# Design review: a minibinder against a Rhizobiaceae transmembrane protein

The target is a transmembrane protein from Rhizobiaceae, possibly a single domain of it.

Target sequence: MIIKFDPHQMNAMLREDDDFVDYFTKEIMPRHLPSFANMAASPQAAEMTRWGRRYAEHFGFSDPVYQIHFVVLMWRIGPDFFLFEPYRTILEDRDQSEKQRMERCNLEPTMAQEGQAIARSKNDYWFPQYMRNNMLGVPYDDIEEQYLAEIEGKKGDAQ

Starting binder: MFEDFSFEEQLLLLTFERLKLYVRENGMSKEELREMYEKKMKDNPDLSPKFKEFMEKRVEEFINE

A model of the two together, with the target as the first chain:
């Protein structure tokens, strides 16, 4: 789903994290993530959205419009959606613009691929302290290694 | 009921409810959904007994539809 904005107004309005989070939880979640709308007022939703913006920045999404799209995918698929195909391959293709990569993330996954990503995702990646400790300064490939280590039943943070 | 569950439990419940769509649209089999459910329960050991009982009944009801 492609969310349409007036880009000049949105960039100015959403520069600060507090404004971004407020807009996302009050406007985006009820309209585009209705399954999660009853959670939108929670402090956890605000923290998850703030952290999700940092994930988006890590993948080269600097325009708040595409940061919103990125965080929508984190809610819709999973906070670690970028570890799974086709999302991983699309997001690593840095020769393409953030607009092109986000359009591909919304159009290229099949229902089976989306379902498998949702099924394999780990909601622990949402929790602020865990995510902050495991994701700050971590290259994209190292995120996948932590996920695979957890699948193998190894508890704790390898690092 | 829903408000009685922790935030993490609420997220897991909503994830399951969304996965039903993928089963109905043939993006996932009922057996795959059961396997996913069992894995998510195992990966989240701190879930309350009340939530685990609730989810088990909902999964069985859906699989037997």
């Amino acid at each position: 789903m492609i969310i349409k904005f007036d880009p000049h107004q949105m960039n100015a309005m959403l520069r600060e994290d507090d404004d971004f989070v407020d807009y996302f939880t009050k406007e985006i979640m009820p309209r585009h993530l209705p399954s999660f709308a009853n959670m939108a007022a929670s402090p956890q939703a605000a923290e998850m959205t703030r952290w999700g913006r940092r994930y988006a920045e890590h993948f080269g999404f600097s325009d708040p419009v595409y940061q919103i799209h990125f965080v929508v995918l984190m809610w819709r698929i999973g906070p670690d959606f970028f570890l799974f195909e086709p999302y991983r391959t699309i997001l690593e293709d840095r020769d393409q613009s953030e607009k092109q990569r986000m359009e591909r993330c919304n159009l290229e996954p099949t229902m089976a691929q989306e379902g498998q990503a949702i099924a394999r995702s780990k909601n622990d990646y949402w929790f602020p302290q865990y995510m902050r400790n495991n994701m700050l300064g971590v290259p994209y490939d190292d995120i996948e290694e932590q996920y695979l280590a957890e699948i193998e039943g190894k508890k704790g943070d390898a690092q | 009921m829903f408000e009685d569950f922790s935030f993490e439990e609420q997220l897991l419940l909503l994830t399951f409810e969304r996965l039903k769509l993928y089963v109905r649209e043939n993006g996932m089999s009922k057996e795959e959904l059961r396997e996913m459910y069992e894995k998510k329960m195992k990966d989240n050991p701190d879930l309350s007994p009340k939530f685990k009982e609730f989810m088990e009944k909902r999964v069985e009801e859906f699989i037997n539809e």

Nothing here has been assayed: all structures and effects on binding are a model's predictions.

## 1. F2N and K40M

In the starting binder, loop residue F2 rests against target N38, while K40 in helix 2 touches target A119 and hydrogen-bonds to the backbone of A119 and S121. The swaps are predicted to be tolerated, with no real gain, so the start remains the running best. N2 has no lasting contact, M40 only grazes A119, and binder F7 loses target S42. The lost interactions therefore seem dispensable in this setting.

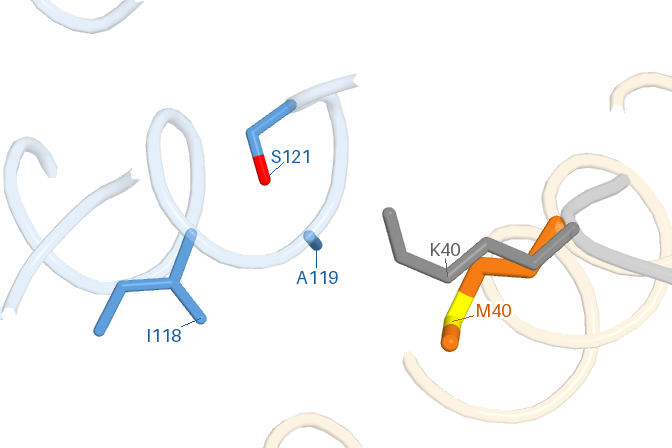
K40M beside target I118, A119 and S121, with the old side chain gray, the new one orange and target residues blue. Throughout, dashed lines are the polar contacts of just the one model drawn; the text follows the consensus of the predictions, so the two can differ.

## 2. F7L and K39E

Binder F7, in helix 1, lies against target M39, S42, Q44 and M48; binder K39, in helix 2, has no steady partner. This candidate is predicted to be damaging and is dropped. It cannot be placed reliably on the target. Leucine may be too small for the methionine-rich patch, though the charge reversal could also contribute.

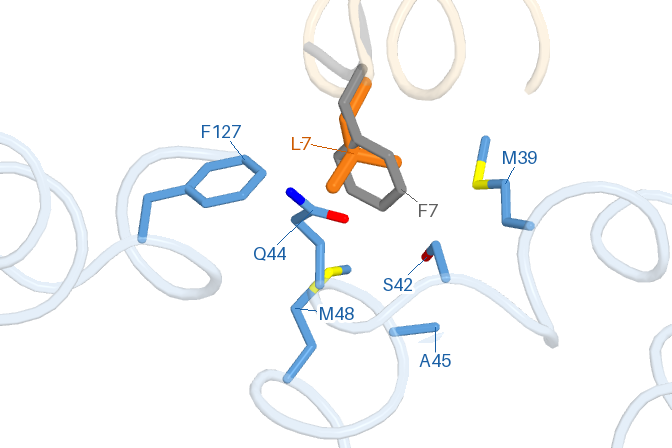
F7L among target M39, S42, Q44 and M48.

## 3. R18W and G27I

The binder's R18, in helix 1, sits near the like charge of target R76, and loop residue G27 brushes target M111 and A112. The prediction is that the pair is damaging, and neither swap is kept. No dependable binding mode emerges. Any relief of charge repulsion may be outweighed by tryptophan's bulk or by putting a branched residue in the loop.

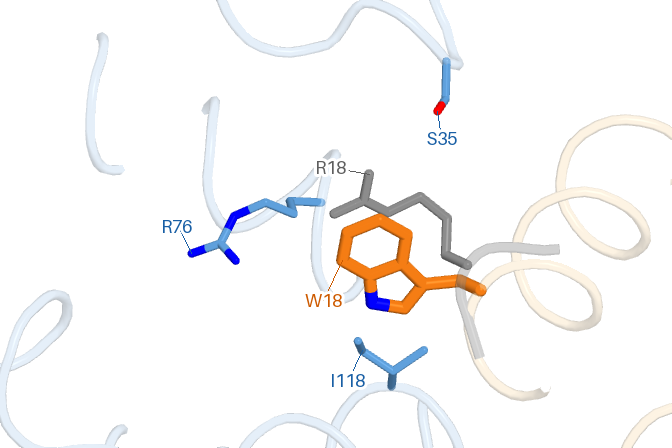
R18W near target S35, R76 and I118.

## 4. E3D and E25K

Binder loop residue E3 makes no lasting contact, while E25 in helix 1 leans on target M111. The candidate is predicted to be advantageous and becomes the running best. D3 remains free and K25 still meets M111, so the contacts do not explain the gain. Lysine might suit the nearby acidic target E114, but neither swap is tested alone.

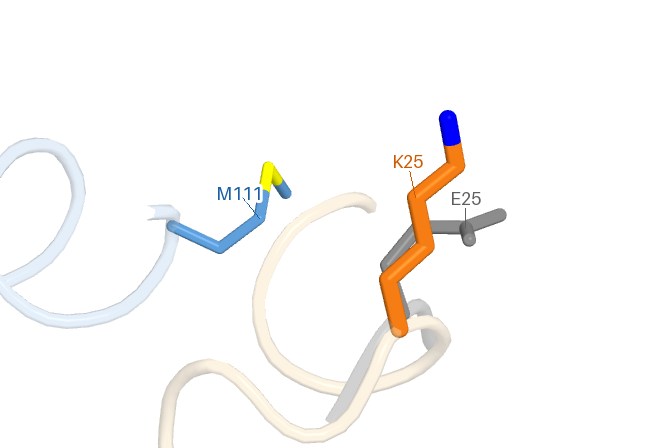
E25K next to target M111.

## 5. K25I and K40L

Binder K25 touches target M111, and K40 hydrogen-bonds to the backbone of target S121. Replacing both is predicted to be severely damaging, so the lysines stay. The variant has no trustworthy placement. Leucine cannot supply that hydrogen bond, and hydrophobic side chains may fit poorly at these probably exposed positions.

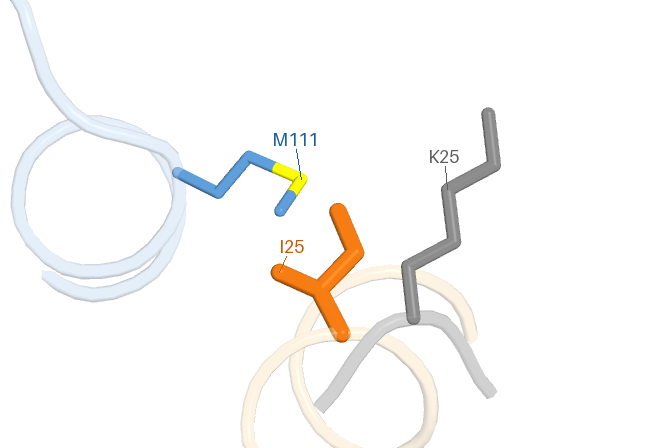
K25I next to target M111.

## 6. F7H and K40Q

The binder's F7 covers target M39, S42, Q44 and M48, while K40 reaches the target's S121 backbone. These swaps are predicted to be damaging and are set aside. The pose is too uncertain to read new contacts. Histidine keeps a ring but is smaller and more polar, plausibly a poorer partner for methionines; K40Q may share the cost.

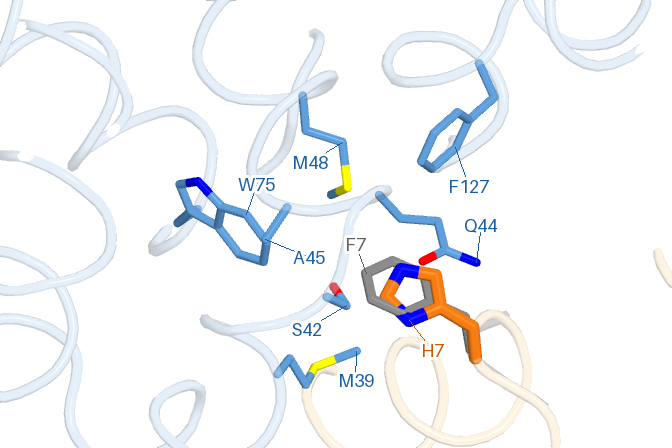
F7H, overlaid on the earlier pose, with target M39, S42, Q44 and M48.

## 7. G27S and K40Q

Binder G27 skims target M111 and A112, and K40 bonds to the backbone of target S121. The computed effect is damaging, leaving the running best unchanged. S27 now rests on M111 and Q40 preserves the hydrogen bond, so the contacts offer no explanation. The loop may need glycine's flexibility, or lysine's charge may help.

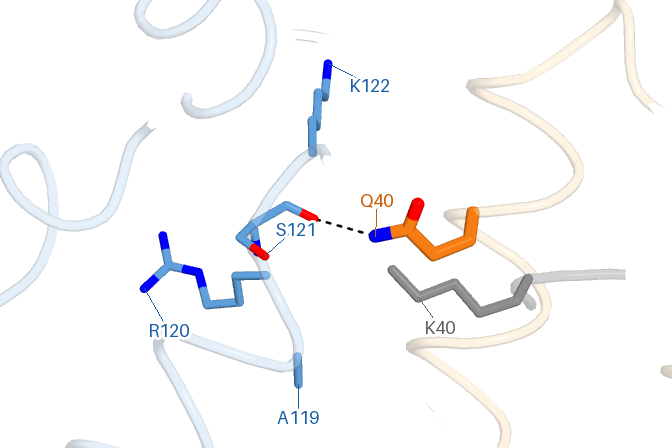
K40Q beside target A119, R120, S121 and K122.

## 8. L11I and K40M

In binder helix 1, L11 nestles against target F36, M39 and N123; K40 bonds to the target's S121 backbone. The combination is predicted to be highly damaging and is discarded. No reliable complex is modelled. Since K40M is tolerated in candidate 1, albeit in another background, suspicion falls on L11I, whose branch near the backbone may disturb helix packing.

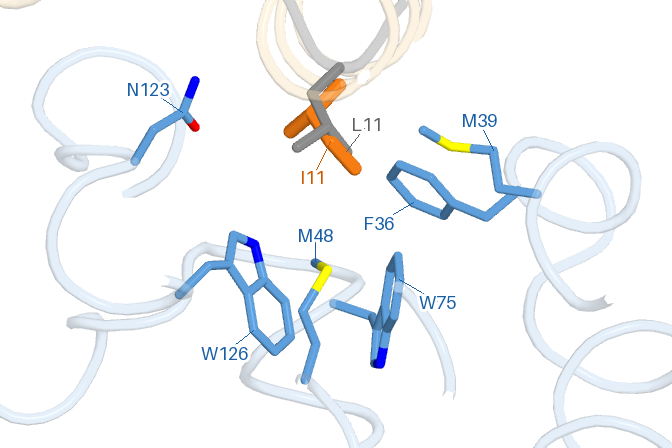
L11I among target F36, M39, M48 and N123.

## 9. L14K and R18Y

Binder L14, in helix 1, touches target F36, while R18 now lies against target F36 and R76 and bonds to the R76 backbone. This candidate is predicted to be damaging and goes no further. Its position on the target is unresolved. Placing lysine's charge against a hydrophobic surface is a plausible cost, though it cannot be separated from the tyrosine's effect.

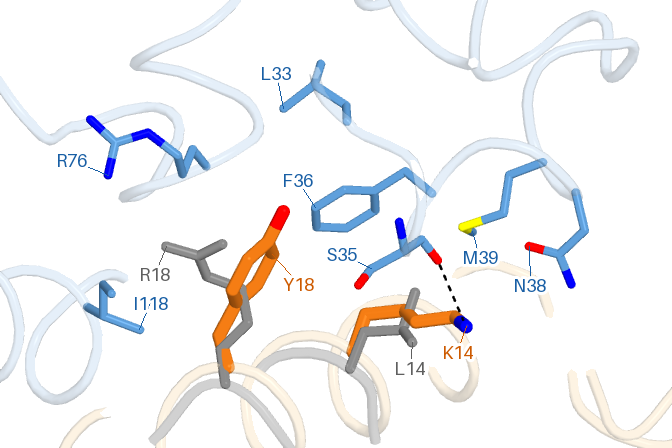
R18Y and L14K near target S35, F36, M39 and R76.

## 10. F7L and Y22L

Binder F7 contacts target M39, S42, Q44 and M48. Further along helix 1, Y22 spans target M111, E114, G115 and I118 and hydrogen-bonds to E114. The leucines are predicted to be damaging and are not retained.

L7 only grazes Q44, and L22 keeps just G115. Binder R18 gains a bond to the target's W75 backbone, but L11 leaves target F36, and L19 and M28 leave target G115. Shrinking both aromatics appears to loosen both ends of the helix.

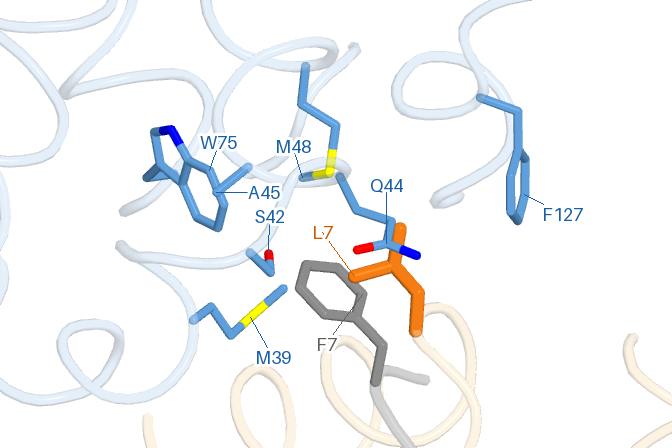
F7L with target M39, S42, Q44 and M48.

## 11. R18Q and Y22I

The binder's R18 meets target F36 and R76, bonding to the R76 backbone. Y22 covers target M111, E114, G115 and I118, with a hydrogen bond to E114. Together the swaps are predicted to be strongly advantageous, and they join E3D and E25K in the running best.

Q18 now rests on I118, and I22 on E114, G115 and I118; both old hydrogen bonds are gone. Binder L11 trades target F36 for M48, L14 gains target S35, L19 loses target G115, and E32 in helix 2 bonds to target Q116. Removing a positive charge beside R76 and trimming the ring may let both helices seat better, although neither swap can take the credit alone.

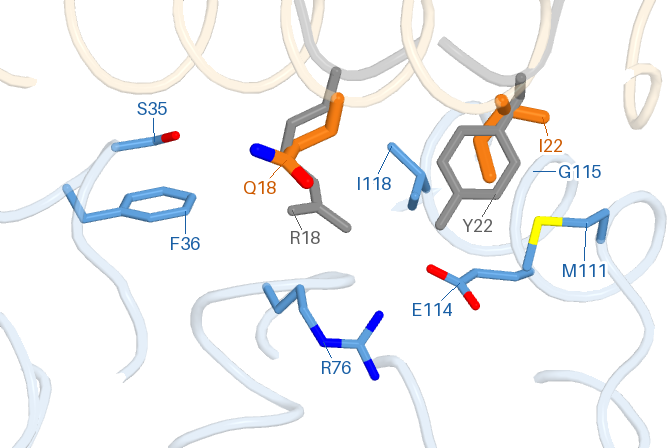
Y22I and R18Q with target F36, R76, E114, G115 and I118.

## 12. F7L and L14I

Binder F7 now sits on target M39, Q44 and M48, and L14 on target S35, F36 and M39. The pair is predicted to be severely damaging, so candidate 11 stands.

The binder shifts: L7 moves to target F127, and I14 to target M39, M48, W75 and N123. Binder F2 and D3 reach target S42 and Q10 reaches target Q44, but L11 loses target M39 and M48, and Q18 loses target I118. Side-chain shape, beyond hydrophobicity, seems to set how this helix sits.

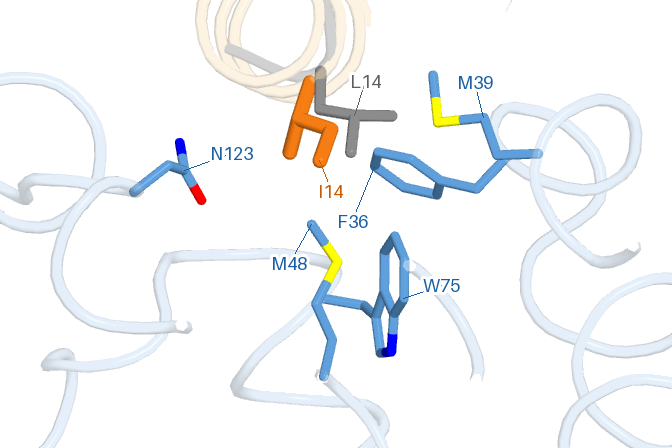
L14I, with the old binder overlaid on the new pose, among target F36, M39, M48, W75 and N123.

## 13. F5Y and L21N

Neither the binder's loop residue F5 nor L21 in helix 1 holds a steady target contact. Changing them is predicted to be highly damaging, and the candidate is dropped. The new residues are equally unengaged. Binder Q18 gains a bond to the target's R76 backbone, while E32 and M36 lose target Q116. The effect is probably indirect, perhaps because asparagine supports a helix less well than leucine.

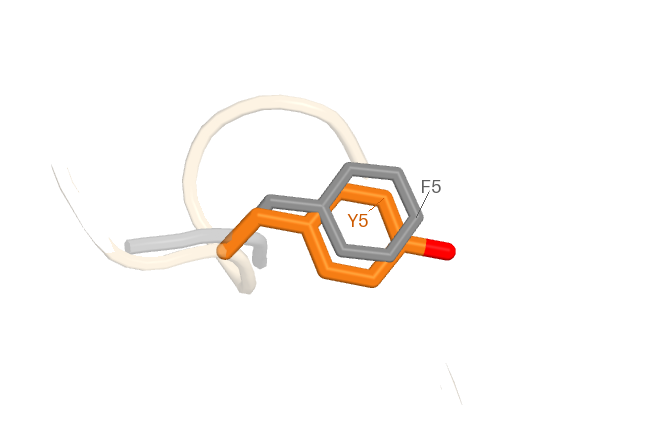
F5Y, with no target residue near enough to draw.

## 14. F7L and L21N

Binder F7 touches target M39, Q44 and M48, whereas L21 has no lasting target partner. The model predicts a damaging effect, and the running best holds. L7 keeps M39 and Q44 but exchanges M48 for target F127. Binder E32 and M36 again lose target Q116, suggesting that the shared L21N swap unsettles helix 2.

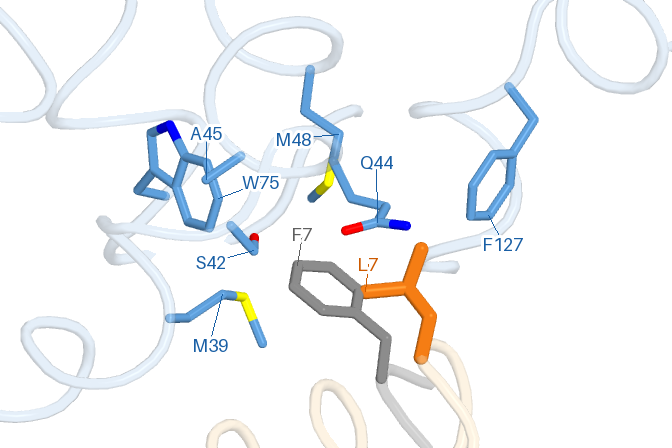
F7L near target M39, Q44, M48 and F127.

## 15. M1S and M28L

The binder's terminal M1 has no steady contact; M28, in the loop between the helices, lies on target G115. This candidate is predicted to be strongly damaging and is left behind. S1 stays free and L28 still meets G115, yet binder L14 loses target S35 and E32 loses its bond to target Q116. Branched leucine may alter how the loop positions the helices, though M1S is not ruled out.

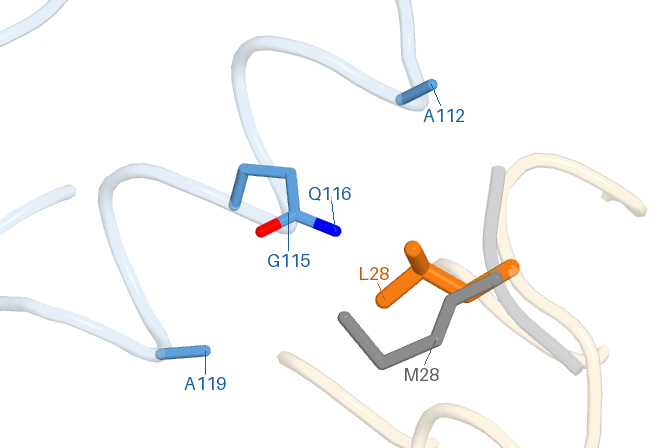
M28L beside target A112, G115, Q116 and A119.

## 16. K25E and M36F

Binder K25 leans on target M111, and M36 in helix 2 lies along target Q116, A119 and R120. The predicted result is severely damaging, so neither swap carries forward.

E25 retains M111, but the binder's new F36 keeps only A119. Binder Q18 and I22 lose target I118 and K40 loses its A119 backbone bond, although L11 regains target F36 and L19 regains target G115. A rigid ring may follow this surface less well than methionine, and undoing E25K may add to the cost.

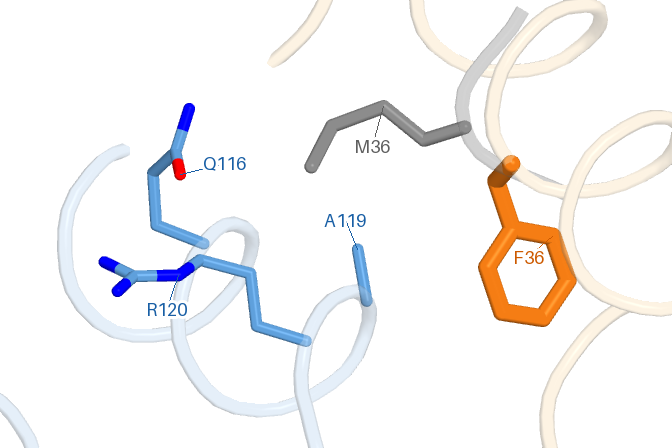
M36F against target Q116, A119 and R120.

## 17. Q18R and M36F

The binder's Q18 touches target I118, and M36 contacts target Q116, A119 and R120. These swaps are predicted to be highly damaging and are rejected. R18 returns to target F36 and R76, bonding to the backbone of W75 and R76. Binder F36 again keeps only A119, while E32 and K40 lose their bonds to target Q116 and A119, respectively. The repeated losses point toward M36F, with renewed repulsion from R76 a possible further burden.

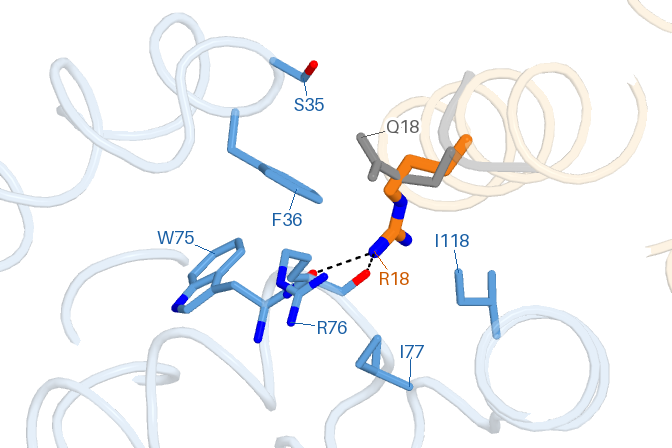
Q18R near target F36, W75, R76 and I118.

## 18. F7Q and Q10L

Binder F7 rests on target M39, Q44 and M48, while Q10, a helical turn away, just brushes M39. The exchange is predicted to be severely damaging and is not adopted. No credible pose results. A leucine at position 10 apparently cannot make up for a polar side chain in place of the ring.

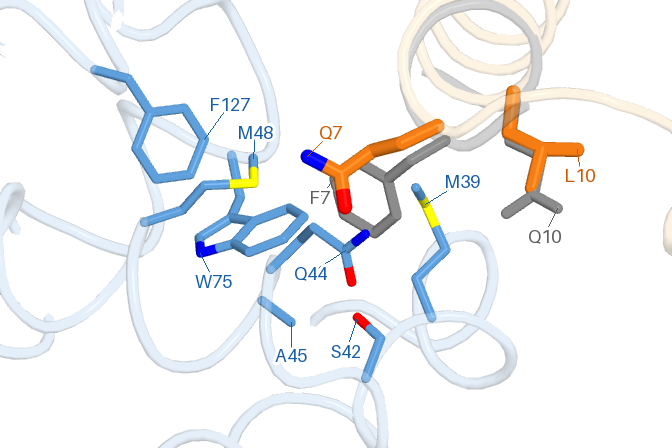
F7Q and Q10L, overlaid on the earlier pose, with target M39, Q44 and M48.

## The resulting design

Candidate 11 is the overall best, carrying E3D, R18Q, Y22I and E25K. These swaps together are predicted to be strongly advantageous over the start, and the interface is modelled with confidence.

Final binder: MFDDFSFEEQLLLLTFEQLKLIVRKNGMSKEELREMYEKKMKDNPDLSPKFKEFMEKRVEEFINE

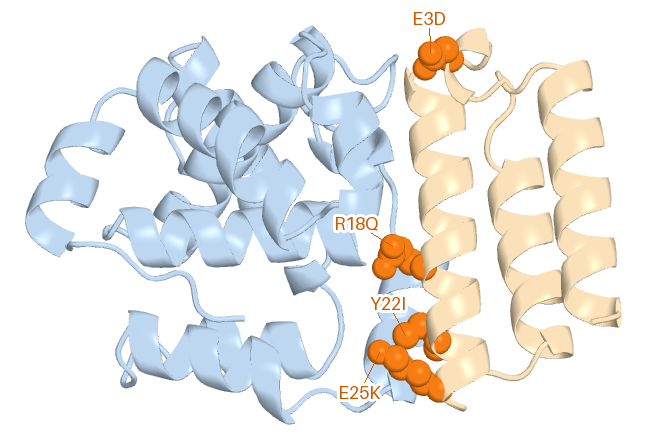
The final complex, with the target pale blue, the binder pale orange and side chains that differ from the start as orange spheres.

## What this target wants from a binder

Because swaps come in pairs, preferences at single positions are inferences. The predictions favor a hydrophobic stripe of F7, L11 and L14 on binder helix 1, covering the target patch around F36, M39 and M48. Every candidate that replaces one of them fares worse, even with a similar side chain.

Against target M111 through I118, they favor neutral Q18 paired with compact, hydrophobic I22, alongside binder L19, K25 and a flexible M28. In binder helix 2, E32 hydrogen-bonds to target Q116, and pliable M36 follows target Q116, A119 and R120. Binder K40 bonds to the target backbone at A119 and S121, though methionine is tolerated there in one pairing.

The predictions argue against arginine or aromatics at binder position 18, a ring at 36, and replacing G27 in the loop. They also favor keeping L21, despite its lack of steady target contact, and preserving the fit of both helices over adding hydrogen bonds near target R76.